The starting design was a 65-residue helical minibinder set against a type-4 uracil-DNA glycosylase from Bacteria candidate phyla.

Target sequence: MTQKDKEEALRLLTEEQLPIVAAASDLHKTAKQVVPGDGNADAEVMFIGEAPGAKEDETGKPFMGAAGKFLNELLGSIGLQREDIFIANCIKHRPPENRDPLPEEITAYAPWLQRQIDIIDPKIIVTLGRFSMEFVLGPGFSISKIHGQAQSIARASLPAGRQVVMPMYHPAAALYSGKLRPVLLADFQKIPKAIELIKNPPKMETSTEGSKEADLQQRLL

Starting design: METLQELLDRIARRVLEIRAEVGKPDVSPDELDDAARNVRILRQLKGGTEEALEEALEEFRRFLQ

Predicted starting complex, target first:
């Protein structure tokens, strides 16, 4: 797909999904507008956060509050701008008073996020926080143990067999924490390295799919 | 047991108290909600306990100063 094809597909997806989520949840009733995601439809890096806050609800764009400003600094530290990447949240409407999404709301919005991932087809997904990490990787992971470590999961879209995912602390958690800010900054430095390894895997005469994944994880640790 | 909404309301009240204590009481409702959400996220990372909340609020206080 061309970038223009992906942009059109994302636009049509929003039109398709709005009535579906409105039938399955009440979030649209209190939100000012939908926040579907923003950035480069052909991005190599897709960032996935939790849900829109007040600033996102007002602007219709993800990560516009204080945590979003910090995300811009992190992107700048690796030579990227918002225009180079794609940012979305698991939930596309602000929950009332910024409460956590309910399980049924997550279920209602999940097909939308899966379709965005398939359309964008990123080299790497970066999850921001435990909520999006659990959505993408499934349960049973600890962010404190796997932050900044490349994971490989199956993706059911054709022809892709595997998706690289790098979990990270949410910028909101690191924003106030003098301990976590340098951790998140260091983890961001791993993103360009991971992309390069995915695009130019080490040459191994006897490589298998599992051997390539293990080698990638080793080099990124 | 405290509901999630009661927790968020309590965090927002604590954010206002801290802002007043450090001489920065002016905050819009949207900025207050943003800060309370950020503190909650940090609390959950620290284990989601009352001790975790107090640590998160102390880090917020230092950030404002």
């Amino acid at each position: 797909m061309t970038q223009k094809d992906k942009e059109e597909a994302l636009r049509l997806l929003t039109e398709e999904q709005l009535p579906i989520v409105a039938a399955a949840s009440d979030l649209h009733k209190t939100a000012k507008q939908v926040v579907p995601g923003d950035g480069n439809a052909d991005a190599e890096v897709m960032f996935i956060g939790e849900a829109p806050g007040a600033k996102e609800d007002e602007t219709g764009k993800p990560f516009m509050g204080a945590a979003g400003k910090f995300l811009n600094e992190l992107l700048g530290s690796i030579g990227l701008q918002r225009e180079d990447i794609f940012i979305a949240n698991c939930i596309k409407h602000r929950p009332p008073e910024n409460r956590d999404p309910l399980p049924e709301e997550i279920t209602a919005y999940a097909p939308w996020l899966q379709r965005q991932i398939d359309i964008i087809d990123p080299k790497i997904i970066v999850t921001l926080g435990r909520f999006s990490m659990e959505f993408v990787l499934g349960p049973g992971f600890s962010i404190s143990k796997i932050h900044g470590q490349a994971q490989s999961i199956a993706r059911a879209s054709l022809p892709a067999g595997r998706q690289v995912v790098m979990p990270m602390y949410h910028p909101a958690a690191a924003l106030y924490s003098g301990k976590l800010r340098p951790v998140l900054l260091a983890d961001f430095q791993k993103i360009p390295k991971a992309i390069e390894l995915i695009k130019n895997p080490p040459k191994m005469e006897t490589s298998t799919e599992g051997s390539k994944e293990a080698d990638l994880q080793q080099r990124l640790l | 047991m405290e509901t999630l909404q009661e927790l968020l309301d309590r965090i927002a009240r604590r954010v206002l108290e801290i802002r007043a204590e450090v001489g920065k009481p002016d905050v819009s409702p949207d900025e207050l909600d943003d800060a309370a959400r950020n503190v909650r996220i940090l609390r959950q990372l620290k284990g989601g306990t009352e001790e975790a909340l107090e640590e998160a609020l102390e880090e917020f206080r230092r950030f404002l100063q």

All structures and binding effects described here were computed, not measured.

Binder helix 2 supplied most of the interface. Its D33 formed a salt bridge with target R94, its R40 paired with target E50 and D100, and its I41, L42 and L45 lay along target Y169 to A173. Helix 1 met the target's E97 to D100 loop, and helix 3 rested against target Y176 and S177. Each candidate was built from, and compared with, the best design so far, called the template.

## Candidate 1

With R37L, Q44E and F63V, the binder was predicted to bind less tightly. In the template, R37 hydrogen-bonded to the backbone of target A51, the Q44 backbone bonded to target R130, and F63 leaned on target Y176. The candidate could not be placed reliably, but leucine cannot reproduce arginine's side-chain hydrogen bonding, which may have contributed.

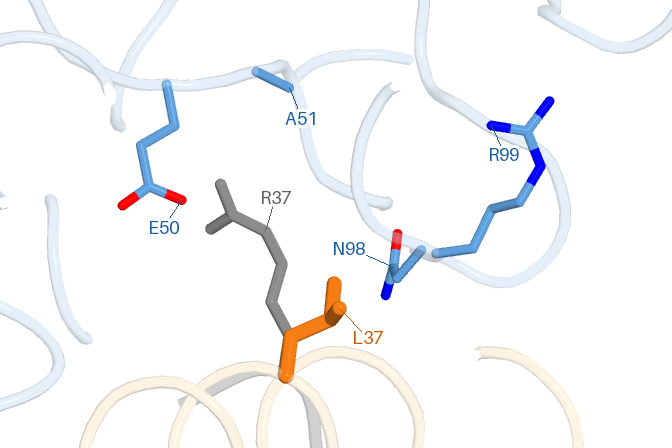
R37L, overlaid on the template's pose near target A51 and N98, with the old side chain gray, the new one orange and target residues blue. In every panel, a dashed line is a polar contact in that particular model; the text counts only contacts that most of the models share.

## Candidate 2

The binder bearing A35Q and L45A far outperformed the template in the prediction and replaced it. On helix 2, position 35 only grazed target Y176 before and after, while A45 kept leucine's contact with target Y169. Binder D30 gained a salt bridge with target R94, although binder D34 and E59 lost hydrogen bonds. A smaller residue at 45 may have let the helix seat better, but neither swap was tested alone.

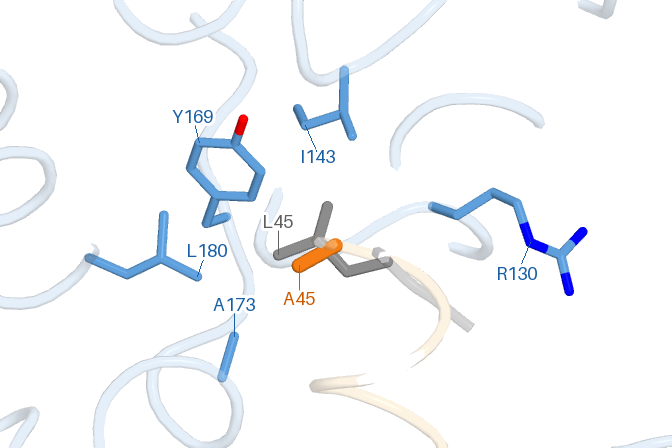
L45A among target R130, Y169, A173 and L180.

## Candidate 3

The short version for R37Q, I41V and F63L: much worse predicted binding. Template I41 had nestled against target H170, A172 and A173, while R37 reached target A51 and N98. No dependable pose emerged. All three swaps shrank interface side chains, so lost reach was a plausible cause.

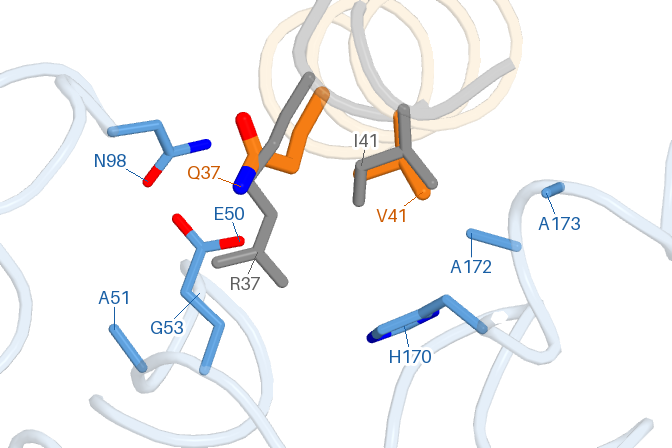
I41V and R37Q with target A51, N98, H170, A172 and A173.

## Candidate 4

With N38D, R40K and L42P, the binder was expected to bind far less tightly. In the template, N38 hydrogen-bonded to target Y176, R40 paired with target D100, and L42 touched target A173 and S177. The new arrangement was uncertain. Proline lacks the backbone hydrogen that helices rely on and may have distorted helix 2.

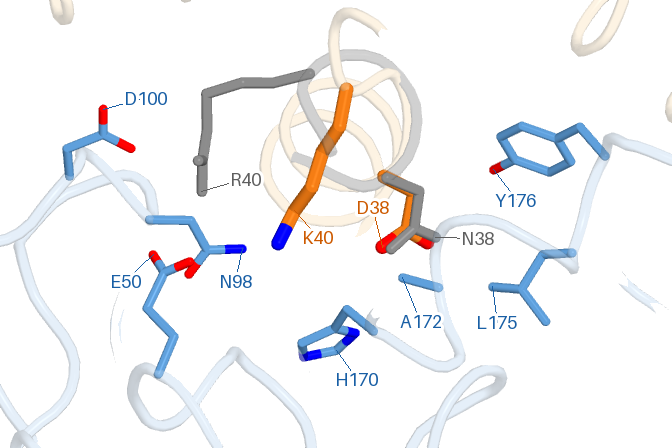
R40K and N38D, overlaid on the template's pose near target E50, D100 and Y176.

## Candidate 5

The binder bearing L8W, V39F and R40A fell far below the template in predicted binding. Its pose shifted, W8 met target N98 where leucine had met R99, and F39 stayed on target Y176. A40 made no lasting contact, giving up arginine's salt bridge with target D100. That loss probably mattered, though the added aromatic bulk could also have displaced the binder.

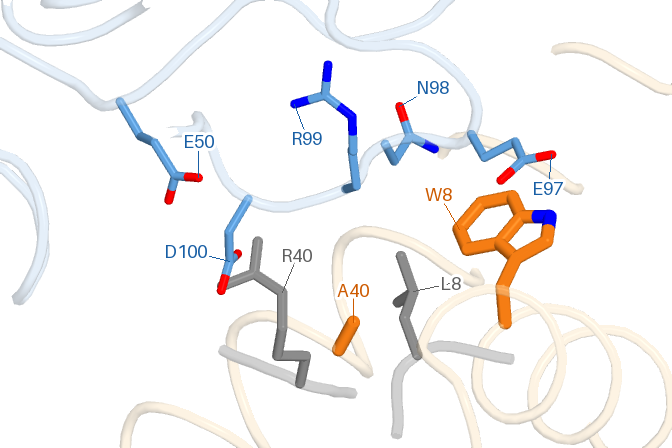
R40A and L8W beside target E50 and the E97 to D100 loop.

## Candidate 6

For L42I, E50P and E59L, the prediction was much worse binding. I42 touched target A173 and Y176 rather than A173 and S177, and binder V39 came away from Y176. L59 kept glutamate's contacts with target Y176 and S177. Binder position 50 made no regular contact in either form, so any harm from proline presumably came through the shape of helix 3.

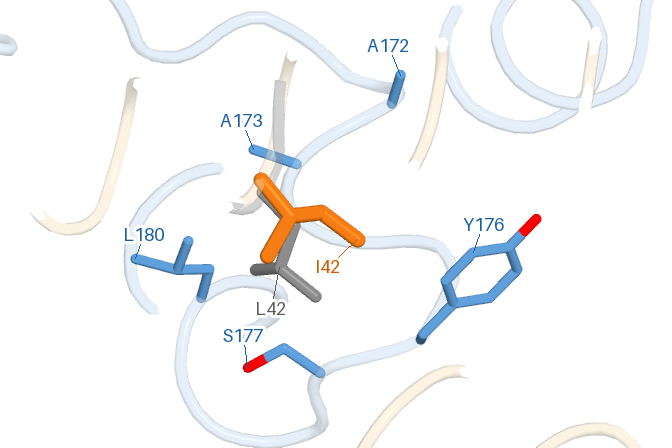
L42I beside target A173, Y176 and S177.

## Candidate 7

With V15I, L42I and F63Y, the modelled binder held the target less tightly. Position 15 stayed outside the interface, and Y63 remained on target Y176. I42 again traded target S177 for Y176 as binder V39 lost its contact there. The repetition suggested that isoleucine, which branches close to the backbone, fitted this spot less well than leucine.

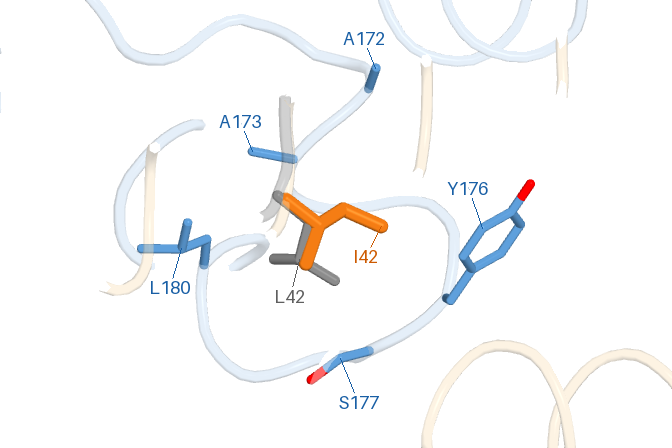
L42I with target A172, A173, Y176, S177 and L180.

## Candidate 8

The binder bearing L42A, E59P and F60Y was computed to underperform the template by a wide margin. The replaced residues had together covered target A173, Y176 and S177. Without a trustworthy pose, the cause remained open, but alanine offered less packing surface and proline could have bent helix 3.

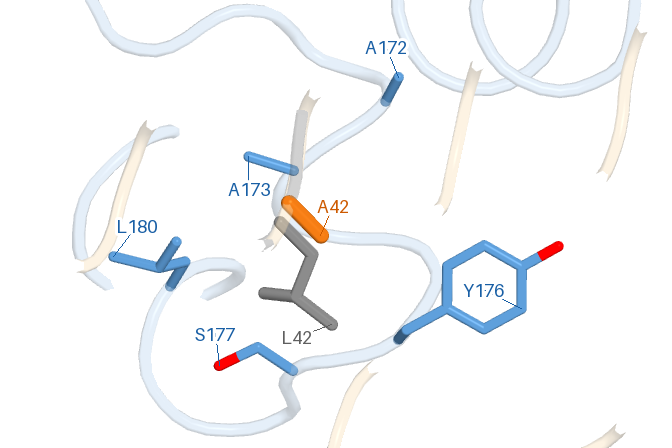
L42A near target A173, Y176 and S177.

## Candidate 9

The short version for Q35F and A45E: much weaker expected binding. F35, like glutamine, only brushed target Y176. E45 left target Y169 for G129 and A173 and hydrogen-bonded to the target's R130 backbone, while binder D30 lost its salt bridge with target R94. The cost of putting a larger, charged group in this fairly nonpolar spot may have outweighed the new bond.

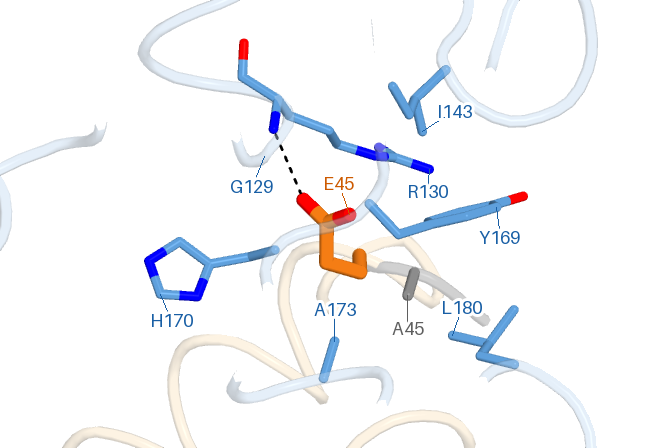
A45E among target G129, R130, Y169 and A173.

## Candidate 10

With L4R, A45T and F63W, the binder was predicted to bind about as tightly, and the template was kept. R4 hydrogen-bonded to the backbone of target P101, whereas leucine had only skimmed target D100. T45 touched target A173 as well as Y169, and W63 stayed on target Y176. A modestly larger residue at 45 seemed tolerable, although gains and losses could have cancelled.

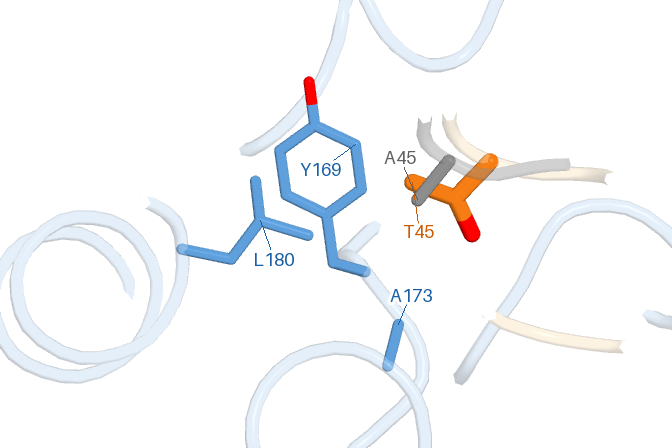
A45T beside target Y169, A173 and L180.

## Candidate 11

The binder bearing L4M, A45Y and F60W trailed far behind the template in the prediction. M4 lay against target R99 and D100, Y45 added target A173 to Y169, and W60 remained on target Y176. However, binder V39 lost target Y176 and binder L42 lost target S177. The larger rings may have made their own contacts at their neighbours' expense.

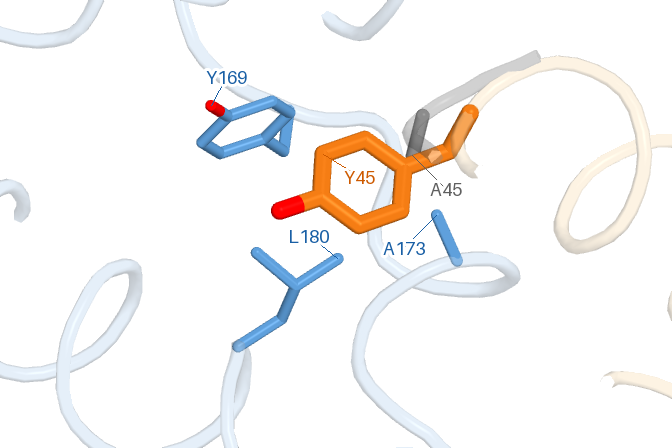
A45Y beside target Y169, A173 and L180.

## Candidate 12

For L4D, D34P and F60I, computed binding was much worse. Template D34 had hydrogen-bonded to target N98 and the A54 backbone, and F60 had rested on target Y176. The candidate's placement was unresolved. Proline in helix 2, a negative charge near target D100 and the missing ring at 60 were all possible liabilities.

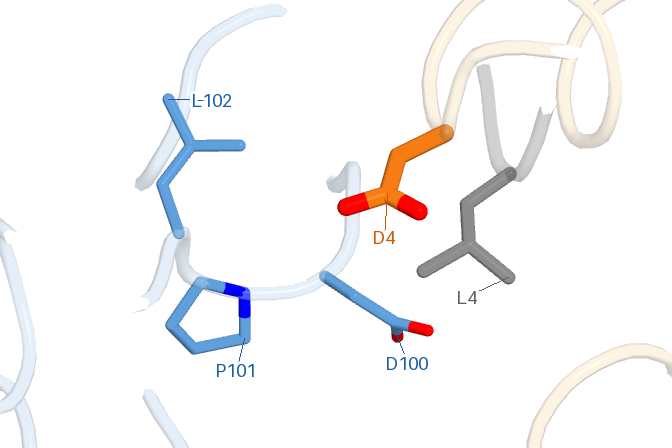
L4D near target D100, P101 and L102.

## Candidate 13

With L4P and F63H, the binder was predicted to bind more tightly, and it became the template. Where leucine had hardly reached target D100, P4 sat against target R99, D100 and L102. H63 kept the contact with target Y176, and binder E59 regained its hydrogen bond to target S177. Proline is usually tolerated in a helix's first turn and may have fitted the target loop more closely, though H63 could share the credit.

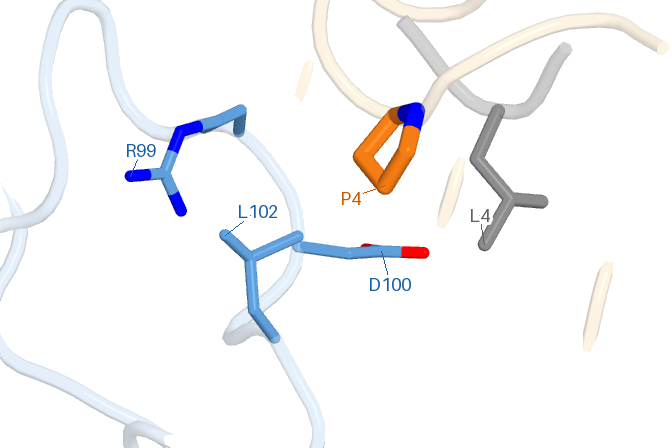
L4P beside target R99, D100 and L102.

## Candidate 14

The binder bearing L8R, Q44D and H63Y outperformed the template in predicted binding, and all three swaps were carried forward. R8 kept leucine's contacts with target E97 and R99, adding a salt bridge to E97 and a hydrogen bond to its backbone. D44 formed a salt bridge with target R130, which glutamine had only grazed, and Y63 stayed on target Y176. The new charge pairs probably outweighed some lost contacts and like charges drawn together elsewhere.

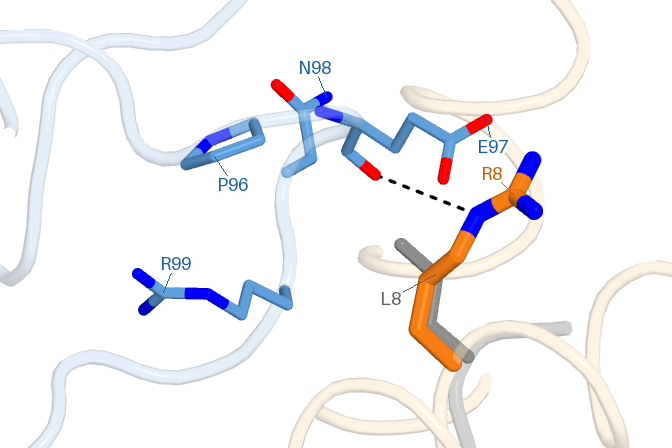
L8R beside target P96, E97, N98 and R99.

## Candidate 15

The short version for R8G and R40V: worse predicted binding. G8 gave up the salt bridge with target E97, bonding instead through its backbone to target N98. V40 lost arginine's pairing with target E50 and D100 and made only glancing contact. Both losses suggested that these acidic sites favored long, positive partners.

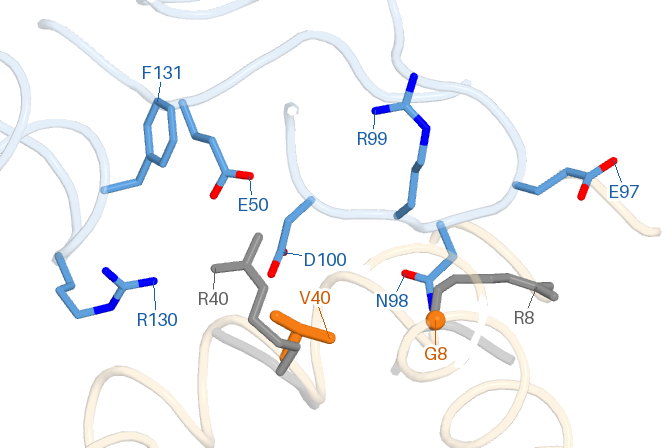
R40V and R8G with target E50, E97, N98 and D100.

## The best design and what the target favored

Candidate 14 was the best overall, with a confidently modelled interface and far better predicted binding than the start. It carried L4P, L8R, A35Q, Q44D, L45A and F63Y.

Final design: METPQELRDRIARRVLEIRAEVGKPDVSPDELDDQARNVRILRDAKGGTEEALEEALEEFRRYLQ

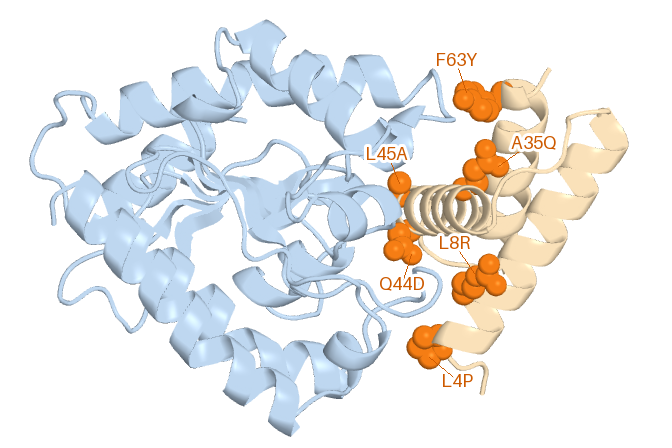
The final complex, with the target pale blue, the binder pale orange and side chains that differ from the start as orange spheres.

Because swaps always came in groups, preferences at single positions remained inferences. The predictions favored matched charges: binder arginines at 8 and 40 facing target E97, E50 and D100, and binder aspartates at 30 and 33 facing target R94 and at 44 facing target R130. They also favored keeping binder R37 for the target's A51 backbone, I41 and L42 against target A173, and a small residue at 45 beside target Y169. Around target Y176, the better binders kept N38, V39, F60 and an aromatic ring at 63, while proline suited binder position 4 beside target D100 and L102.

The predictions went against candidates that shortened binder R37 or R40, replaced L42 or F60, put bulk or negative charge at 45, or introduced proline into helix 2 or 3.